The target is a MaoC-like domain-containing protein from Chloroflexota. The site considered here was a surface where helices and loops lie beside exposed β-strand. Structures and effects on binding alike were computed by a prediction model, and none was measured.

Target sequence: MAQLFWDDVEVGMEIPPYKKAVTLMELNRYAGANEEFVLIHMDRDYSQKVARLPDVIVMGNLKYAYLSNMMINWIGEEGTLKRLSAQYRGMDIPGPALSTEPTMICEGKVTKKYVQDGDHCIECEVWTETKEGQVTTPGSAIAILPAKS

Starting binder: RRSSASSRRLPLRVSADRREGRLDIEFLNYPPNQDLFIFSYRDGDDWILVIRDADGNELARVRVPRD

Predicted structure:
């Protein structure tokens, strides 16, 4: 993806969607890598029978990481992700083990564009949603972009 | 309720609000294009959030009180 420049950003511009096919295997990989061993994210029987949830659920921190990846991928190597904030309002359920179909979609749009202390900044609304369009993780981000001028 | 962490060696500000389920990370001089790995675990009634880079280096640590 080409480097994004502040001069080419407009308020209302949509961030290219970042789609994830999240499976139980990926949740277990995340748990191992991050030492987050919580049964509602890892064990379907426990989640359903003890916690009374419909299935295992995706970690909030993993959804935060997906939003971070969307921003970093979009703003490019010369951009800086200055701030990312997210609220874990809804549950996301992983998809079938062998599916490559996206189960979570990260999206966003530019809400502000400004210069602060010489930094060419943009502010974005960001969120995750299910494939059915339900927003589960609303948030906001601030990025610093290179300028052409 | 709102918790914050400071990392004297890594320029991050972290705040979390457990009641609202919110996590806010501000990167002061953090290099761009770096994945973050966020741990959360219980210590008594509190949650501990630990942020690490891809190599496992600890970037920040914050205690999020239950109340």
């Amino acid at each position: 993806m080409a480097q994004l420049f502040w001069d080419d950003v407009e308020v209302g511009m949509e961030i290219p969607p970042y789609k994830k096919a999240v499976t139980l295997m990926e949740l277990n990989r995340y748990a191992g890598a991050n030492e987050e061993f919580v049964l509602i994210h890892m064990d379907r029987d426990y989640s359903q029978k003890v916690a009374r949830l419909p299935d295992v659920i995706v970690m909030g921190n993993l959804k935060y990481a997906y939003l971070s990846n969307m921003m970093i991928n979009w703003i490019g190597e010369e951009g800086t992700l200055k701030r990312l904030s997210a609220q874990y309002r809804g549950m996301d359920i992983p998809g079938p083990a062998l599916s490559t179909e996206p189960t979570m979609i990260c999206e966003g749009k530019v809400t502000k564009k400004y210069v602060q202390d010489g930094d060419h900044c943009i502010e974005c609304e960001v969120w995750t949603e299910t494939k059915e369009g339900q927003v589960t993780t609303p948030g906001s981000a601030i990025a610093i972009l290179p300028a052409k001028s | 309720r709102r918790s914050s962490a400071s990392s004297r060696r890594l320029p991050l500000r972290v705040s979390a609000d457990r009641r609202e389920g919110r996590l806010d990370i501000e990167f002061l001089n953090y290099p761009p294009n770096q994945d973050l790995f966020i741990f959360s675990y219980r210590d008594g009634d509190d949650w501990i959030l630990v942020i690490r880079d891809a190599d496992g280096n600890e970037l920040a640590r914050v205690r999020v009180p239950r109340d």

Each trial was compared with the best design so far, the parent sequence. The starting binder could not be placed reliably on the target, so its residues had no known partners.

Trial 1 made L23F/Y30E, in the binder's second strand and the following loop. Predicted affinity was lower. The variant also lacked a dependable pose, so no contact could account for the drop.

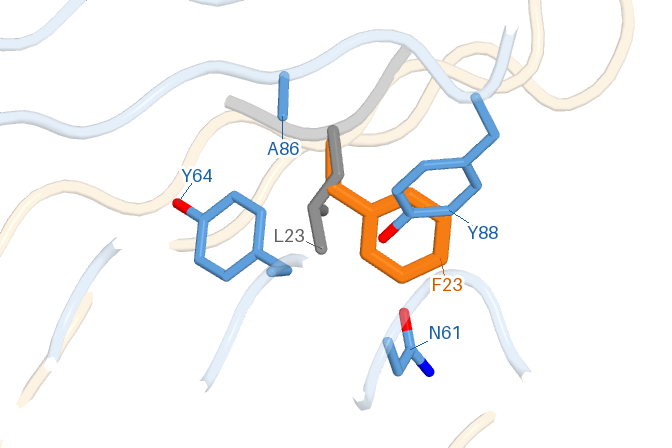
L23F with target N61, Y64, A86 and Y88, the old side chain in gray, the new in orange and the target residues in blue. The close-ups each come from a single predicted structure, whose polar contacts are dashed; a bond that most other predictions lack is treated as absent in the text.

Trial 2, E20A/I25M/N33D, removed a charge from one loop, added one to another and put a more flexible side chain on the second strand. It came out behind in the prediction, again without a settled position.

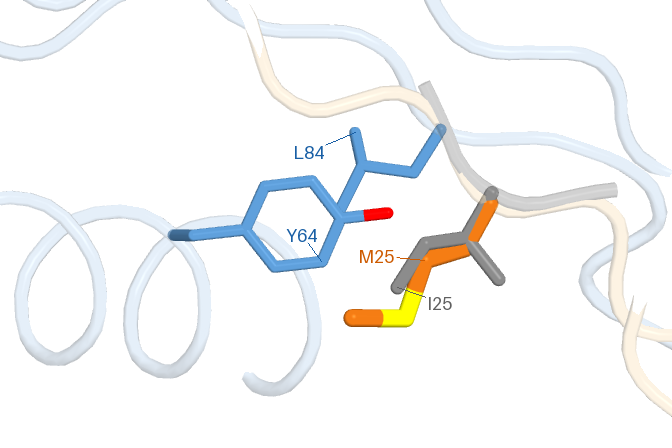
I25M with target Y64 and L84.

In trial 3, D24F/I38V replaced an acid on the second strand with a ring and shortened a side chain on the third. The variant was predicted to bind worse, and its placement remained uncertain.

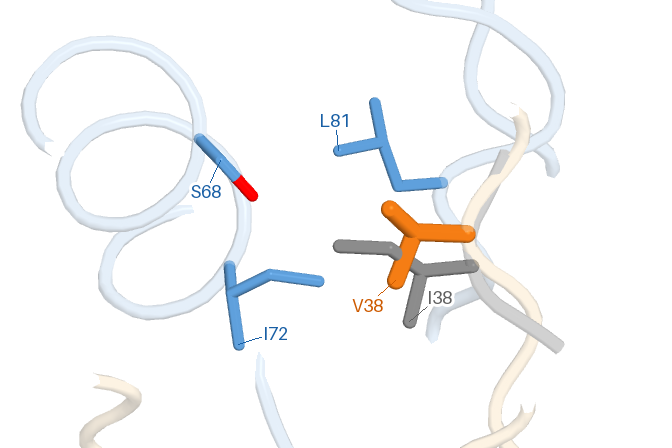
I38V with target S68, I72 and L81, the old binder laid onto the new pose.

Trial 4 rebuilt the second strand with R22W/I25Y/F27E. This was expected to be a weaker binder, and no convincing complex emerged.

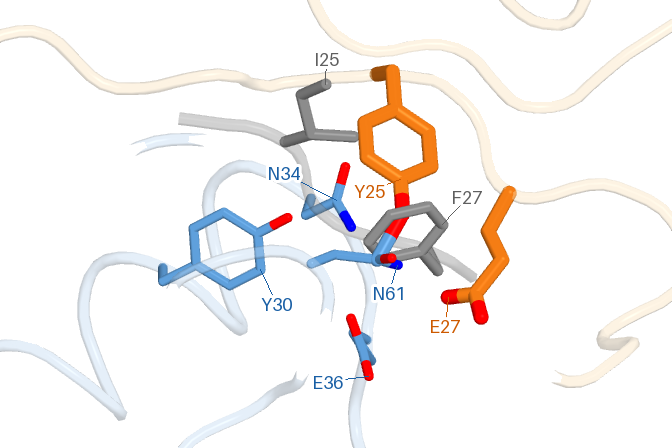
I25Y and F27E with target Y30, N34, E36 and N61, the old binder laid onto the new pose.

Trial 5 tested D24Y alone, exchanging the strand's carboxylate for a phenol. Predicted affinity fell, with the docking still unresolved.

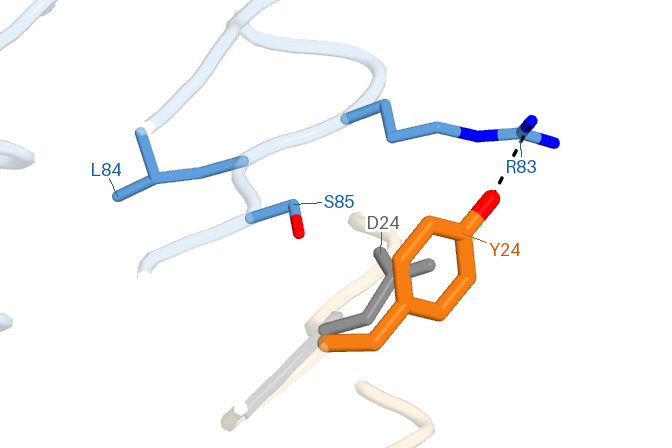
D24Y with target R83, L84 and S85.

Trial 6 put a larger ring there, D24W. It too was predicted to bind worse, leaving no trustworthy contacts to interpret.

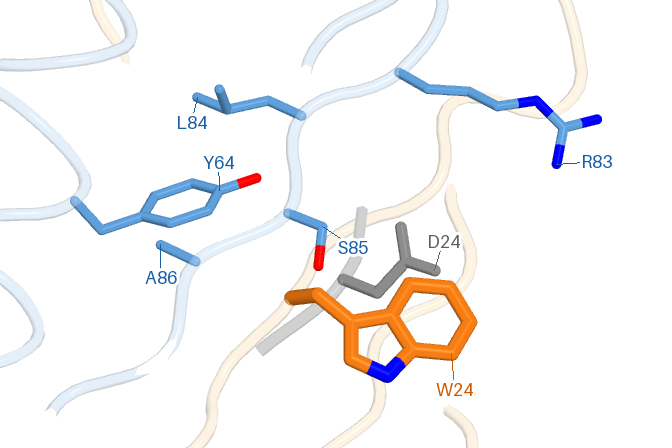
D24W with target Y64, R83, L84, S85 and A86.

Trial 7, L23A, trimmed the neighboring leucine to a methyl group. The prediction put it behind the parent sequence and gave it no definite position.

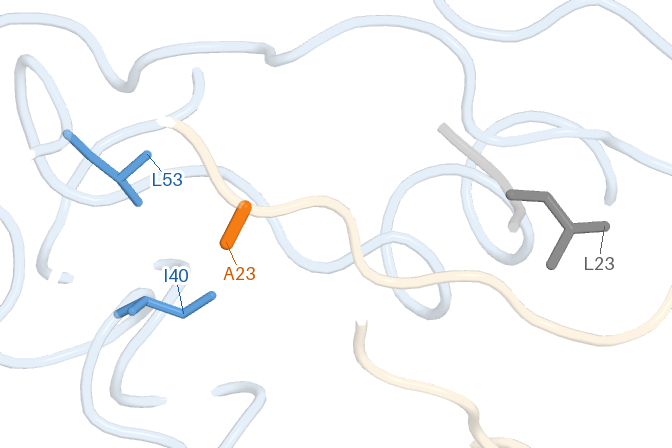
L23A with target I40 and L53, the old binder laid onto the new pose.

Trial 8 made E20Q/G21A/D24F, around the start of the second strand. Predicted affinity was lower and the pose still doubtful. No variant with an aromatic residue at binder position 24 had helped, though the structures could not say why.

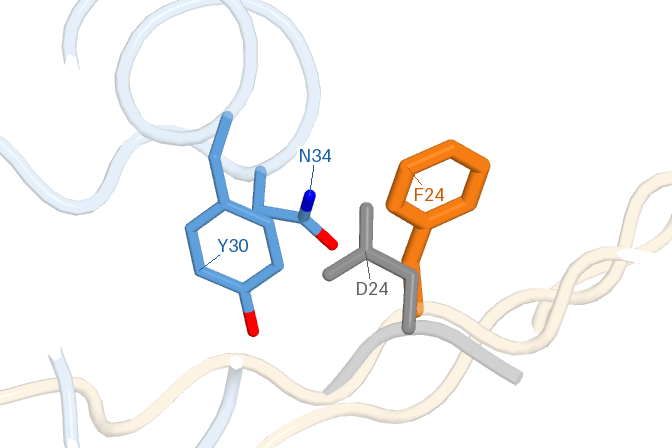
D24F with target Y30 and N34, the old binder laid onto the new pose.

Trial 9, E20R/D35N/F39R, replaced acids in two loops and a phenylalanine on the third strand. The variant was expected to be a far stronger binder and became the parent sequence. It now docked convincingly. Binder R39 lay against target N34 and E35, forming a salt bridge with E35 and a hydrogen bond to its backbone, while binder R20 and N35 only grazed target Q87 and N69, respectively. An arginine plausibly suited the acidic E35–E36 loop of the target, but all three edits made the binder more positive, and none was tested alone.

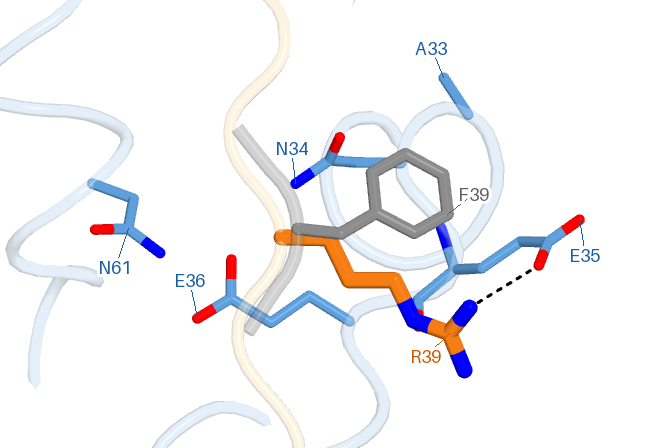
F39R with target A33, N34, E35, E36 and N61.

Trial 10, N33Q, lengthened a binder loop residue that brushed target I72 and G79. The modelled interface improved, and the edit was kept. Q33 made only light contact with target N69 and I72, but nearby binder N35 gained a backbone hydrogen bond to N69. The benefit may therefore have come from how the loop settled against the helix.

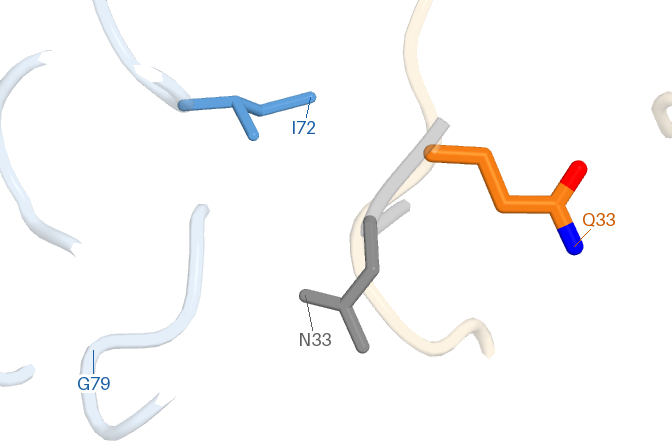
N33Q with target I72 and G79.

Trial 11 made L23T/Q34D/N35H. Binder L23 had rested on target Y64 and paired its backbone with A86. In the loop, Q34 had leaned on target N69 and hydrogen-bonded to N73, and N35 had bonded to N69 through backbone and side chain. Predicted affinity was much lower. T23 kept the leucine's contacts and added packing and a hydrogen bond with target Y88, and binder R39 regained a salt bridge to E35 that the parent sequence had lost. However, D34 no longer bonded to N73, and H35 bonded to N69 without the backbone link. Loosening this loop may have outweighed the gains, though the threonine could also have been costly.

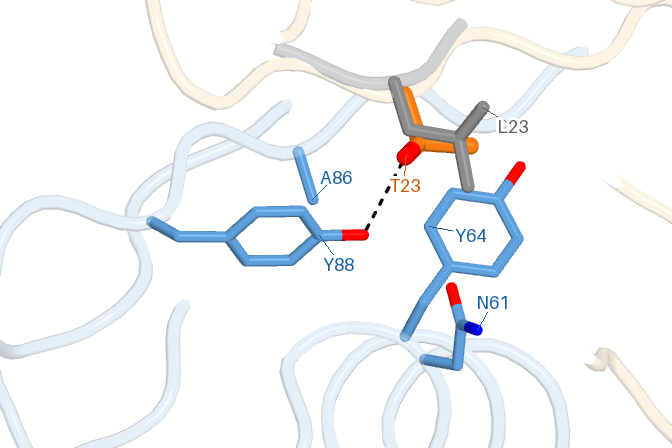
L23T with target N61, Y64, A86 and Y88.

Trial 12 made L23Y alone, at the leucine touching target Y64 and A86. The variant came out far behind in the prediction. Y23 preserved both contacts and reached target Y88, and binder D24 gained packing against R83, so the contacts did not explain the loss. Perhaps leucine's particular size and shape suited this spot, since smaller, polar and aromatic replacements alike appeared only in variants that fared worse.

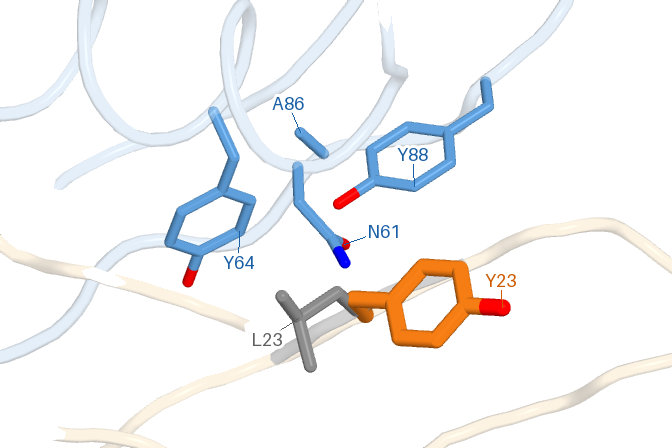
L23Y with target N61, Y64, A86 and Y88.

Trial 13 was D24I/R39H. Binder D24 had formed a salt bridge with target R83 and touched S85, while R39 had lain against E35 and bonded to its backbone. The modelled interface deteriorated sharply. I24 touched R83 and S85 but could not pair with the charge. H39 shifted to target N34 and E36, bonding to the N34 backbone, and binder I38 lost its own backbone bond to N34. Removing charged side chains from beside oppositely charged target residues probably hurt, in proportions that could not be separated.

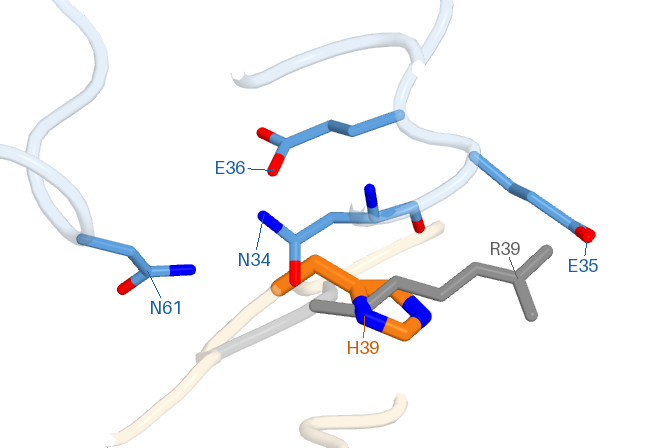
R39H with target N34, E35, E36 and N61.

Trial 14 combined L23F/E26Y/I38E. Binder L23 had sat on target Y64 and E26 against R83, while I38 had nestled against N61 and Y64, its backbone bonding to target Y30, N34 and N61. This was expected to be a much weaker binder. It could no longer be placed reliably. Forcing a carboxylate into the isoleucine's packed position was a plausible cause, as was the ring at position 23.

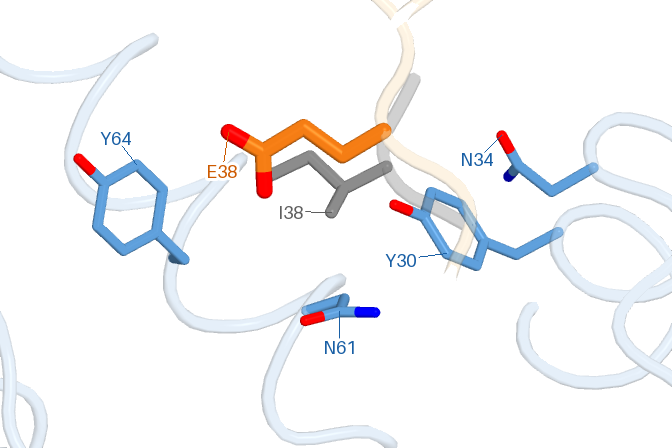
I38E with target Y30, N34, N61 and Y64, the variant laid onto the earlier design's pose.

Trial 15, L23Q/E26G/Q34S, altered the binder residues that met target Y64 and A86, R83, and N69 and N73, respectively. Predicted affinity dropped steeply, and the pose became uncertain. Glutamine offered Y64 a more polar partner, glycine tends to destabilize strands, and serine was probably too short to reach N73. Any of these could have contributed.

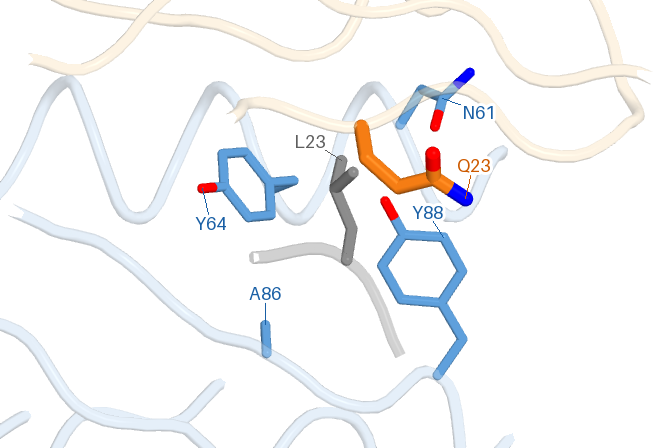
L23Q with target N61, Y64, A86 and Y88, the variant laid onto the earlier design's pose.

Trial 16 made I25V/F27Y/S40P. Binder I25 had packed against and hydrogen-bonded to target Y64, and paired its backbone with L84. F27 had covered target L81, K82 and R83, pairing with K82, and S40 had hydrogen-bonded to N61. The variant was predicted to bind far worse, and no well-defined complex remained. Proline, lacking both a hydroxyl and a backbone NH, may have disrupted the third strand, although the two subtler edits could not be cleared.

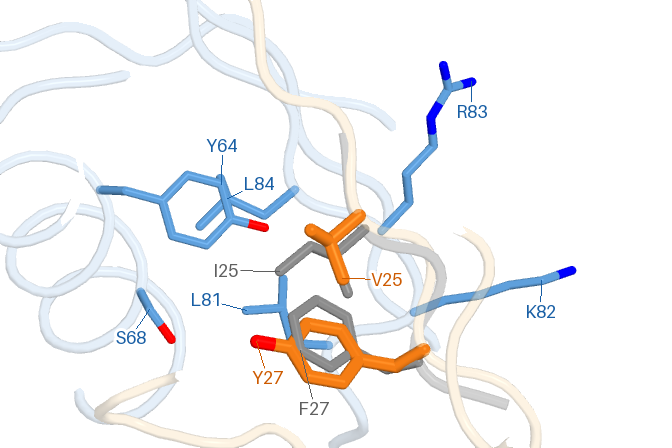
F27Y and I25V with target Y64, S68, L81, K82, R83 and L84.

Trial 17 was D24T/F27W/L36S. Binder D24 had supplied the salt bridge to target R83, F27 had spanned L81 to R83, and L36 had packed against Y64, A65 and S68 on the helix. The prediction placed it far behind the parent sequence. T24 traded the salt bridge for a hydrogen bond to target S85, W27 lost touch with R83, and S36 made no lasting contact. The binder loop also gave up P32's packing on I72, Q34's bond to N73 and N35's backbone bond to N69. Binder R20 and R22 gained bonds to target Q87, and R39 a salt bridge to E35, but these apparently could not compensate. The leucine may have been anchoring the loop, though it was not tested alone.

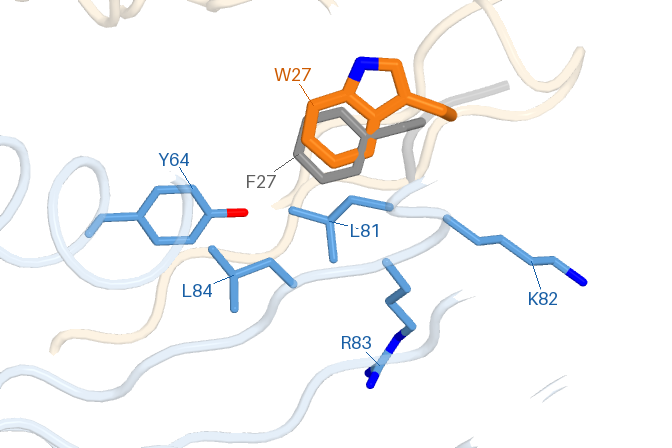
F27W with target Y64, L81, K82, R83 and L84.

Trial 18 made R22I/P31I. Binder R22, on the second strand, had lain against target Q87, and P31, in the loop, had no stable partner. Predicted affinity was higher, and both edits were kept. I22 still packed on Q87, while I31 just brushed target T80. Binder R20 gained a backbone hydrogen bond to Q87 and F37 gained packing on target A33, whereas I25 lost its backbone bond to Y64 and P32 its contact with I72. Isoleucine's preference for β-strands may have steadied position 22, but these mixed changes did not single out either edit.

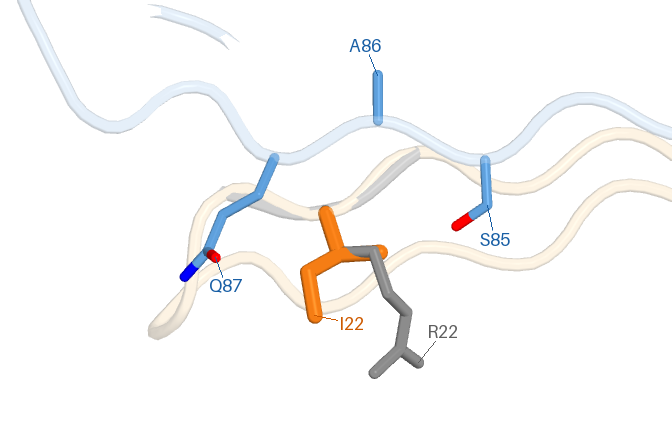
R22I with target S85, A86 and Q87.

That variant was the best of the run. It carried E20R/R22I/P31I/N33Q/D35N/F39R, had a confidently modelled interface, and was predicted to bind far better than the starting binder.

Final binder: RRSSASSRRLPLRVSADRRRGILDIEFLNYIPQQNLFIRSYRDGDDWILVIRDADGNELARVRVPRD

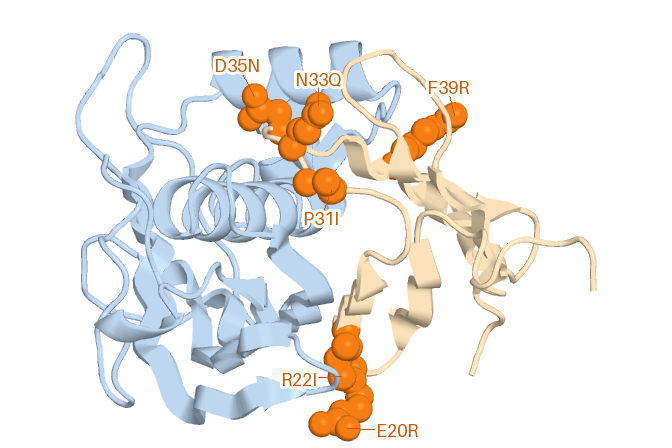
The whole final complex, with the target in pale blue, the binder in pale orange and the side chains that differ from the start as orange spheres.

For this target, the predictions favored a binder strand paired along the exposed edge, with binder positions 21, 23, 25 and 27 bonding backbone to backbone with target Y88, A86, L84 and K82. They favored medium-sized aliphatic side chains around target Y64, supplied by binder L23, I25 and I38, with phenylalanine at 27 beside target L81 and leucine retained at 36. The preferred polar partners were an aspartate at binder 24 for target R83, amides at 34 and 35 for N73 and N69, an arginine at 39 for the E35–E36 loop, and a serine at 40 for N61. Only N33Q and L23Y were tested singly in a well-defined complex, so most of these preferences rest on contacts and combined edits. The predictions argued against aromatic residues at binder 23 and 24 and, less directly, against charge at 38, proline at 40 and shorter side chains at 34 and 36. Extra contacts with target Q87 or Y88 did not by themselves signal higher predicted affinity.